The target is Rpo5, a subunit of the DNA-directed RNA polymerase of Nitrosopumilus maritimus. The site spans several strands, neighboring loops and a little helix, mixing hydrophobic and charged side chains.

Target sequence: MATKKNQILVPDHIYVPKHEIISKTEAEEVLKKYNCKPTELPLIFVNDPAILGLGVKPGDMIKITRKSPTAGEGLYYRYVVEV

Starting antibody Fv: VH: QVQLVQSGAEVKKPGSSVKVSCKASGGNFIAYPIHWVRQAPGQGLEWMGGIELVLGRIDYNQRFKGRVTITADESTSTAYMELSSLRSEDTAVYYCARREMTPKKGLYIKYWGQGTLVTVSS VL: DIVMTQTPLSLSVTPGQPASISCRSSQSLDKSKKFILLHWYLQKPGQSPQLLIYFASKRASGVPDRFSGSGSGTDFTLKISRVEAEDVGVYYCMQQSHLSATFGQGTKLEIK

The predicted pose of the binder on its target:
């Protein structure tokens, strides 16, 4: 490795992940799979700019698919709450 | 347990830049936002900005007018804050901190780094 | 931007006496029926801030019950029913929004 052209890479905006509302049935399956209550999930407020275009309501669950150059694909879930 | 270890103290000249690092251990680095908060000598806490990798967003306190750049390196679980065009008023202790994300745990900033003193000589 | 205003900025208290610190926000913080995103921190001399109260009124783990928080809308109060020597430091209210946060100016509590 004569010269490393990459610098310490820091994500700016290239890591804008995909956000999806999942069905109530799928949300229940997620909760059962991880054996948790909605209050034990990370939350997102219904008026958060990141999800405004999705038409979410309090009580919905958002699935976030994030791709990382180093870690591959990750799935994250957020419970929508009213601010 | 979650720990945040920051880079060491720095002495800088006016007009230069400083980049403070914050290495996280314990927990999922990507899952929780990292915040940057500073405190000038004898002064209060001032929020500078934060990064939330899960949502792909960064937010800044407008009072810094683009002088702050917050970044992160997932492979090393390290967040960075760079403050440019330094002035003597930027002499402060700079903290990184992590927020809790669940209603059960409270949604507050919980874990604080040890702080990094940045001194800007006039 | 939300502005957080604390009063008083300094407080000198005889041990065993009560103390009260007010925090006012420029906008209502209780639009949600479930969460008031207003928290209180204590920064003891030479230390990083530590959480005392979250959601306006809930004590953090390990915080003595002499600390209590109350309030809604734009007006919030932290009370210490009987001040002890270990309570010395600077108290901050903080509002949390989506990713952003705003601290009050701080209230320095001293023992006289």
């Amino acid at each position: 490795m004569a010269t490393k052209k990459n610098q310490i890479l820091v994500p700016d905006h290239i890591y804008v992940p995909k956000h999806e509302i999942i069905s109530k049935t799928e949300a229940e399956e997620v909760l059962k799979k991880y054996n948790c209550k909605p209050t034990e999930l990370p939350l997102i407020f219904v008026n958060d700019p990141a999800i405004l275009g999705l038409g979410v309501k309090p009580g919905d669950m958002i699935k976030i698919t994030r791709k990382s150059p180093t870690a591959g694909e990750g799935l994250y879930y957020r419970y929508v709450v009213e601010v | 347990q979650v720990q945040l270890v920051q880079s060491g103290a720095e002495v800088k000249k006016p007009g230069s830049s400083v980049k403070v690092s914050c290495k996280a251990s314990g927990g999922n680095f990507i899952a929780y936002p990292i915040h940057w908060v500073r405190q000038a000598p004898g002064q209060g806490l001032e929020w500078m900005g934060g990064i939330e990798l899960v949502l792909g967003r960064i937010d800044y306190n407008q009072r810094f007018k683009g002088r702050v750049t917050i970044t992160a390196d997932e492979s090393t679980s390290t967040a960075y804050m760079e403050l440019s065009s330094l002035r003597s008023e930027d002499t402060a202790v700079y903290y990184c901190a992590r927020r809790e994300m669940t209603p059960k745990k409270g949604l507050y900033i919980k874990y604080w780094g040890q702080g990094t003193l940045v001194t800007v000589s006039s | 931007d939300i502005v957080m205003t604390q009063t008083p900025l300094s407080l000198s208290v005889t041990p065993g006496q009560p103390a009260s610190i007010s925090c006012r926000s420029s906008q209502s913080l209780d639009k949600s029926k479930k969460f008031i995103l207003l928290h209180w921190y204590l920064q003891k001399p030479g230390q990083s801030p530590q959480l005392l109260i979250y959601f306006a009124s809930k004590r953090a783990s390990g915080v003595p019950d002499r600390f209590s928080g109350s309030g809604s809308g734009t007006d919030f109060t932290l009370k210490i029913s009987r001040v002890e020597a270990e309570d010395v430091g600077v108290y901050y209210c903080m509002q949390q929004s989506h990713l952003s946060a705003t601290f009050g100016q701080g209230t320095k509590l001293e023992i006289k």

Numbering is sequential along each chain. Binder residues carry VH or VL, and all others belong to the target. Every structure and binding effect here is a model's prediction, presumably reasonable but never measured.

## Round 1: VH 101

VH Met101 rests on Pro42 and shares a backbone hydrogen bond with Leu43. What happens on changing VH methionine 101 to glutamine?

The variant is predicted to bind more weakly, so the starting design remains the baseline, the best so far. Glutamine keeps the backbone bond but trades Pro42 for Arg78. Its polar amide may suit this spot less than methionine does.

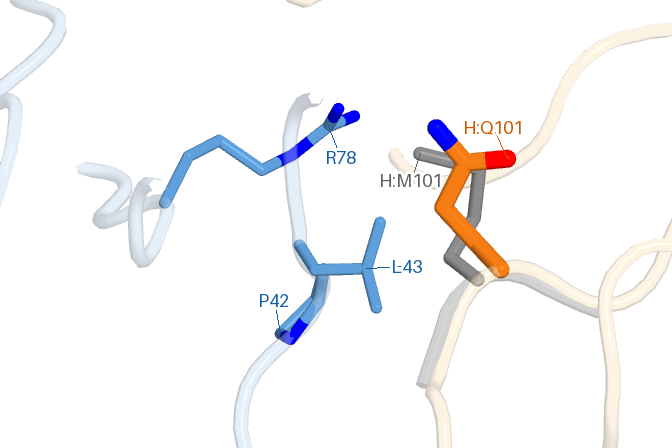
VH methionine 101 to glutamine, with the old side chain gray, the new orange, and target Pro42, Leu43 and Arg78 blue. These views use one predicted model apiece and draw its polar contacts as dashes; some don't hold up in repeat predictions, and the text doesn't count them.

## Round 2: VH 107, VL 98

VH Leu107 touches Leu43, while VL His98 lies against Asn47, Asp48 and Pro49. What follows from VH leucine 107 to asparagine plus VL histidine 98 to leucine?

Predicted binding is about the same, and the baseline stands. The binder shifts, with asparagine still on Leu43 and the new leucine on Phe45, where hydrophobic contact may offset what is lost.

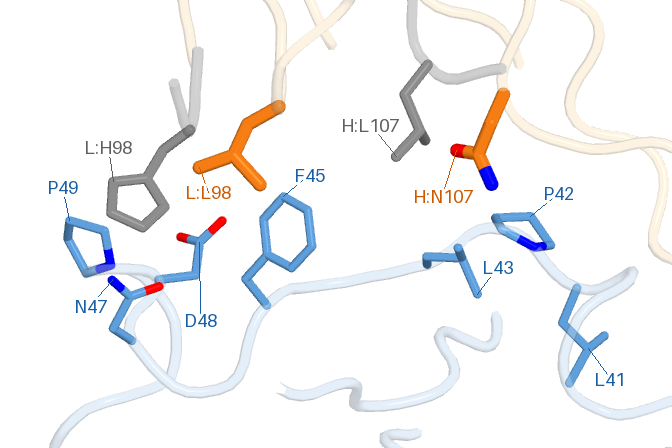
VL histidine 98 to leucine and VH leucine 107 to asparagine, with target Leu43, Phe45 and Asp48.

## Round 3: VH 56, 103

VH Gly56 grazes Tyr15, Val16 and Pro17, and VH Pro103 meets Thr39 and Leu43. How do VH glycine 56 to methionine and VH proline 103 to tyrosine fare?

This design is predicted to bind slightly more tightly and becomes the baseline. Methionine settles on Pro17, while tyrosine contacts Thr39 and adds a backbone hydrogen bond to it. Either could account for the gain.

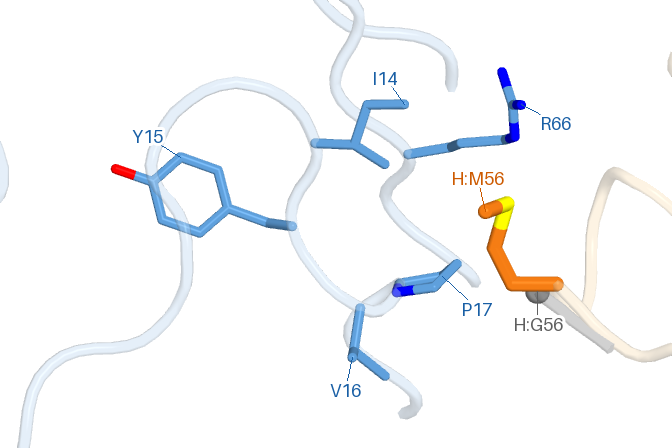
VH glycine 56 to methionine, with target Tyr15, Val16 and Pro17.

## Round 4: VH 107

VH Leu107 now sits against Leu43 and Phe45. What does VH leucine 107 to glutamine do?

Weaker binding is predicted, and the edit is dropped. In a shifted pose, glutamine touches Pro42 and Leu43 but leaves Phe45, and VH Met101 loses its backbone bond to Leu43. That disruption may matter more than polarity alone, since asparagine is tolerated in round 2.

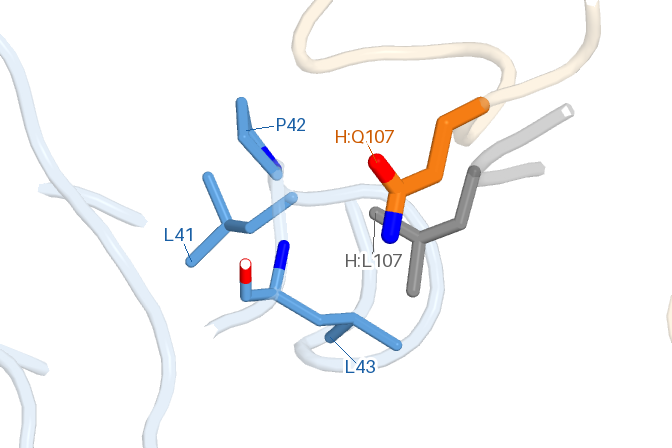
VH leucine 107 to glutamine near target Leu41, Pro42 and Leu43, with the old binder overlaid on the new pose.

## Round 5: VH 102, VL 32

VH Thr102 contacts Glu40, Leu41 and Pro42, while VL Ser32 touches Val83 and hydrogen-bonds to its backbone. What about VH threonine 102 to serine with VL serine 32 to asparagine?

The variant is predicted to bind more weakly, so neither is kept. Serine retains only Glu40, asparagine merely brushes Val83, and VH Lys104 loses its salt bridge to Glu40. Threonine's missing methyl group or the lost bonds could be responsible.

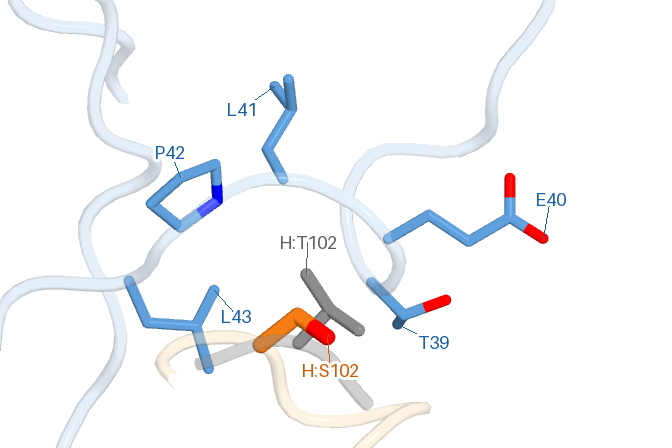
VH threonine 102 to serine, with target Glu40, Leu41 and Pro42.

## Round 6: VH 31, 101, VL 98

VH Ala31 skims Arg78, VH Met101 contacts Pro42, Leu43 and Arg78, and VL His98 covers Phe45 and Asn47 through Pro49. What comes of VH alanine 31 to valine, VH methionine 101 to alanine and VL histidine 98 to tyrosine?

Modelled binding weakens, leaving the baseline unchanged. Valine reaches Tyr76, tyrosine lies on Leu43 and Phe45, and alanine keeps only the backbone bond to Leu43. Losing methionine's bulk is one plausible cost.

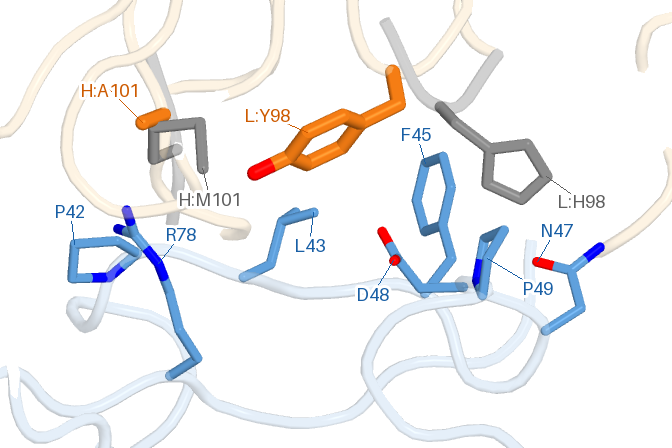
VL histidine 98 to tyrosine and VH methionine 101 to alanine, with target Pro42, Leu43, Phe45 and Arg78.

## Round 7: VH 56, 107, VL 98

VH Met56 touches Pro17, VH Leu107 meets Leu43 and Phe45, and VL His98 covers Phase45's neighborhood through Pro49. How do VH methionine 56 to alanine, VH leucine 107 to arginine and VL histidine 98 to tyrosine combine?

The design is predicted to bind far more weakly and is discarded. It cannot be placed reliably, so no contacts explain the result. Putting arginine's charge against a hydrophobic patch is one suspect.

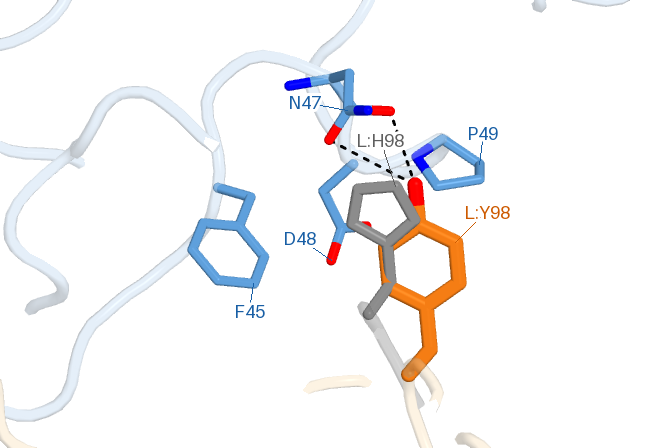
VL histidine 98 to tyrosine, with target Phe45, Asn47, Asp48 and Pro49.

## Round 8: VH 53, 55, VL 98

VH Leu53 bonds through its backbone to Arg66, VH Leu55 touches Ile44 and Ala50, and VL His98 covers Phe45 and Asn47 through Pro49. What follows from VH leucine 53 to asparagine, VH leucine 55 to asparagine and VL histidine 98 to tryptophan?

Predicted binding hardly moves, and none is retained. VH Asn53 keeps the backbone bond, VH Asn55 hydrogen-bonds to His19, and tryptophan spans Leu43 through Phe45. These contacts may balance losses that include the salt bridge from VH Glu52 to Arg78.

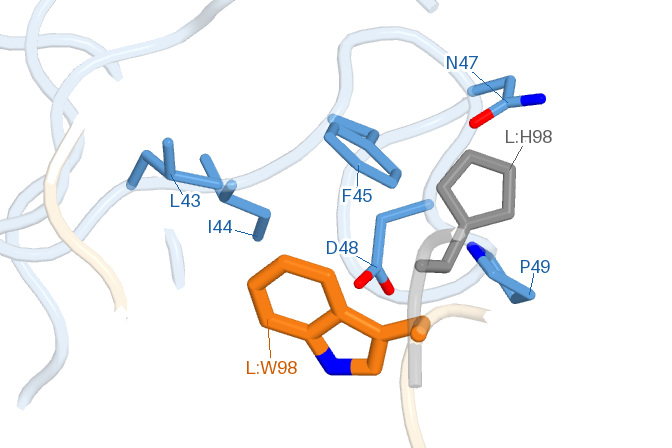
VL histidine 98 to tryptophan, with target Leu43, Ile44 and Phe45.

## Round 9: VH 101, VL 98

VH Met101 contacts Pro42, Leu43 and Arg78, and VL His98 still covers Phe45 and Asn47 through Pro49. What do VH methionine 101 to alanine and VL histidine 98 to tyrosine do by themselves?

This variant is also predicted to bind more weakly and is set aside. The pose shifts, leaving alanine without a stable contact and tyrosine on Phe45. The pair thus appears costly even without round 6's valine.

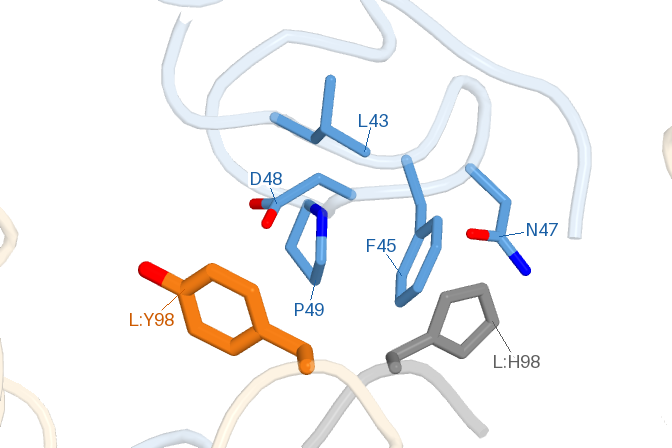
VL histidine 98 to tyrosine, with target Leu43, Phe45 and Asp48.

## Round 10: VL 35

VL Phe35 lies against Leu43, Phe45 and Val81. What is the effect of VL phenylalanine 35 to leucine?

The design is expected to bind about as tightly, so the baseline stays. Leucine only grazes Glu82, and the contacts do not clearly explain why losing the ring costs so little.

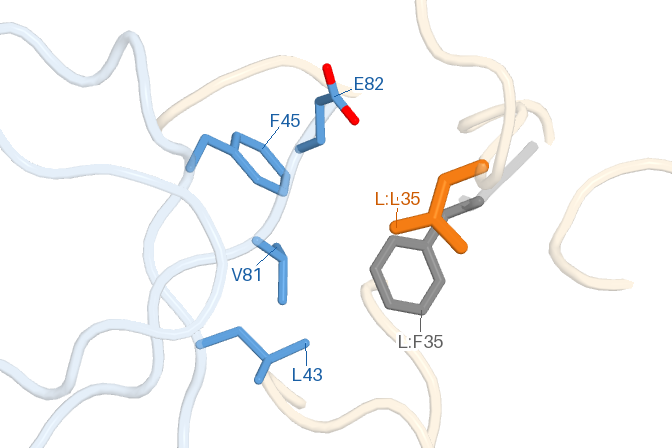
VL phenylalanine 35 to leucine, with target Leu43, Phe45, Val81 and Glu82.

## Round 11: VH 30, 102, 107

VH Ile30 touches Arg66 and Tyr76, VH Thr102 spans Glu40 through Pro42, and VH Leu107 meets Leu43 and Phe45. What about VH isoleucine 30 to valine, VH threonine 102 to serine and VH leucine 107 to asparagine?

Together they weaken predicted binding and are dropped. Valine keeps only Arg66, and serine scarcely reaches the target. As the binder shifts, asparagine hydrogen-bonds to the Leu41 and Leu43 backbones while VH Met101 loses its own bond to Leu43. The new bonds apparently do not repay the losses.

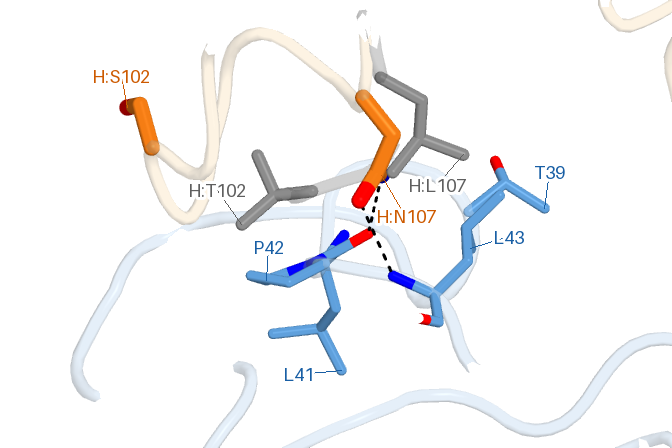
VH leucine 107 to asparagine and VH threonine 102 to serine near target Leu41, Pro42 and Leu43, with the old binder overlaid on the new pose.

## Round 12: VH 31

VH Ala31 makes only glancing contact with Arg78. How does VH alanine 31 to aspartate fare?

It is predicted to bind more tightly, giving a new baseline. Aspartate only brushes Tyr76 and Arg78, so direct contacts do not explain the gain. Longer-range attraction to the positive arginine may contribute.

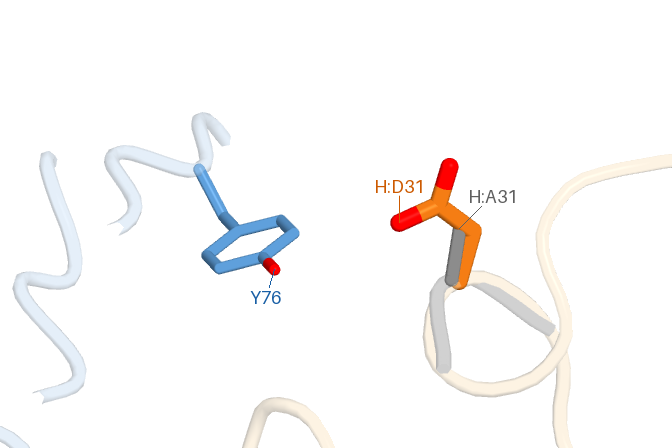
VH alanine 31 to aspartate, with target Tyr76.

## Round 13: VH 101, VL 34, 98

VH Met101 contacts Pro42 and Leu43, VL Lys34 has no consistent partner, and VL His98 covers Phe45 and Asn47 through Pro49. What comes of VH methionine 101 to leucine, VL lysine 34 to glutamate and VL histidine 98 to leucine?

The prediction is weaker binding, so the baseline holds. VH Leu101 preserves methionine's contacts, glutamate finds no partner, and VL Leu98 touches Phe45 and Asp48. Hydrogen bonds lost elsewhere, to the Thr39 and Val83 backbones, may explain the decline.

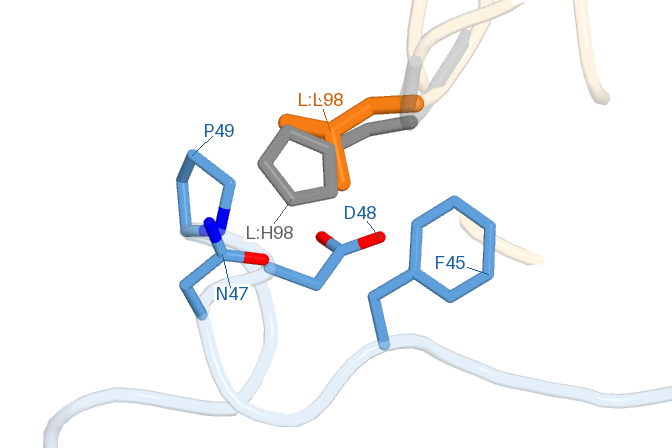
VL histidine 98 to leucine, with target Phe45, Asn47, Asp48 and Pro49.

## Round 14: VH 57, 104, VL 98

VH Arg57 forms a salt bridge with Asp48, VH Lys104 forms another with Glu40, and VL His98 covers Phe45 and Asn47 through Pro49. What happens with VH arginine 57 to asparagine, VH lysine 104 to asparagine and VL histidine 98 to asparagine?

Predicted to bind more weakly, this variant is discarded. VH Asn57 hydrogen-bonds to Asp48, VH Asn104 stays on Thr39 and Glu40, and VL Asn98 only skims its patch. Both salt bridges vanish, suggesting that neutral amides are poor substitutes for those charges.

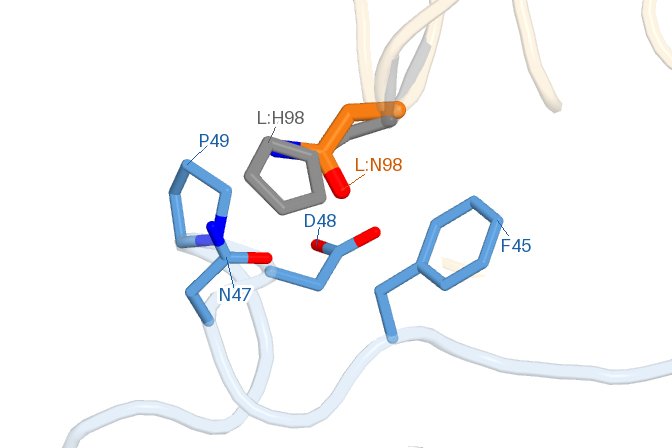
VL histidine 98 to asparagine, with target Phe45, Asn47, Asp48 and Pro49.

## Round 15: VH 54, 55, VL 35

VH Val54 touches Ile64, Tyr76 and Arg78; VH Leu55 now only grazes Pro17, His19, Ile44, Ala50 and Ile64; and VL Phe35 rests on Phe45. How do VH valine 54 to isoleucine, VH leucine 55 to tyrosine and VL phenylalanine 35 to tryptophan fare?

The design is predicted to bind slightly more tightly, and all three are kept. Isoleucine holds Ile64 and Tyr76 and bonds through its backbone to Arg66. Tyrosine nestles against Pro17, His19, Ile44 and Ala50, hydrogen-bonding to His19. Tryptophan covers Phe45 and Val83 and bonds to the Glu82 backbone.

Larger side chains may fill the site better, though no single edit can be credited. Meanwhile, VH Asp31 takes over the Arg78 salt bridge from VH Glu52, which now sits near the like-charged Asp48.

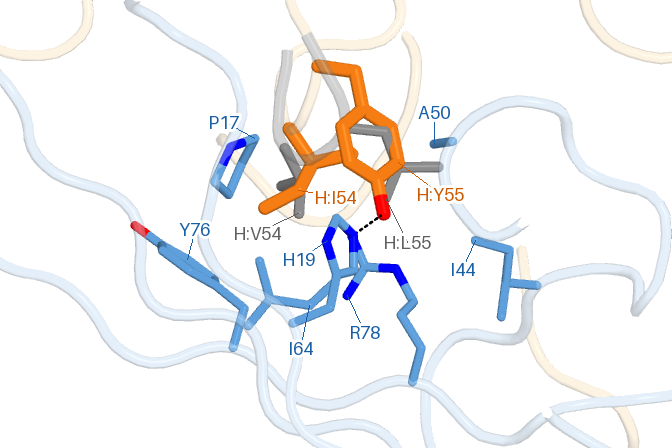
VH leucine 55 to tyrosine and VH valine 54 to isoleucine, with target Pro17, His19, Ile44, Ile64 and Tyr76.

## What the predictions favor

The best design carries the edits of rounds 3, 12 and 15. It is predicted to bind far more tightly than the start, with moderate confidence in its interface.

Final sequence: VH: QVQLVQSGAEVKKPGSSVKVSCKASGGNFIDYPIHWVRQAPGQGLEWMGGIELIYMRIDYNQRFKGRVTITADESTSTAYMELSSLRSEDTAVYYCARREMTYKKGLYIKYWGQGTLVTVSS VL: DIVMTQTPLSLSVTPGQPASISCRSSQSLDKSKKWILLHWYLQKPGQSPQLLIYFASKRASGVPDRFSGSGSGTDFTLKISRVEAEDVGVYYCMQQSHLSATFGQGTKLEIK

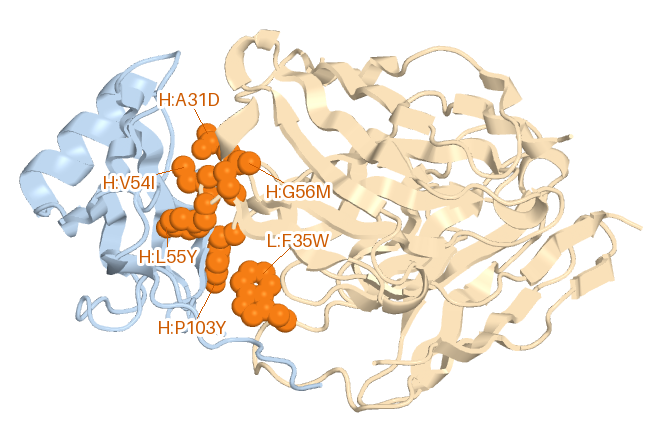
The final complex, with the target pale blue, the binder pale orange and side chains that differ from the start as orange spheres.

The predictions favor a VH loop running along Thr39 to Phe45, with backbone hydrogen bonds from VH Met101, VH Tyr103 and VH Lys104 and close packing by VH Thr102 and VH Leu107. Hydrophobic VH Ile30 and VH Ile54 cover Tyr76, and small VL Ser32 bonds to Val83. Aromatics that can hydrogen-bond appear to suit VH 55 and VL 35, although the evidence is a slight, shared gain.

Complementary charges complete the interface: acidic VH Asp31 faces Arg78 and framework VH Glu74 faces Arg66, while basic VH Arg57 and VH Lys104 face Asp48 and Glu40.

The predictions argue against glutamine at VH 101 or VH 107. Less directly, combined edits caution against other replacements of VH Met101, shrinking VH Thr102, putting arginine at VH 107, or neutralizing VH Arg57 and VH Lys104. No variant replacing VL His98 improves predicted binding, though that position is never edited alone.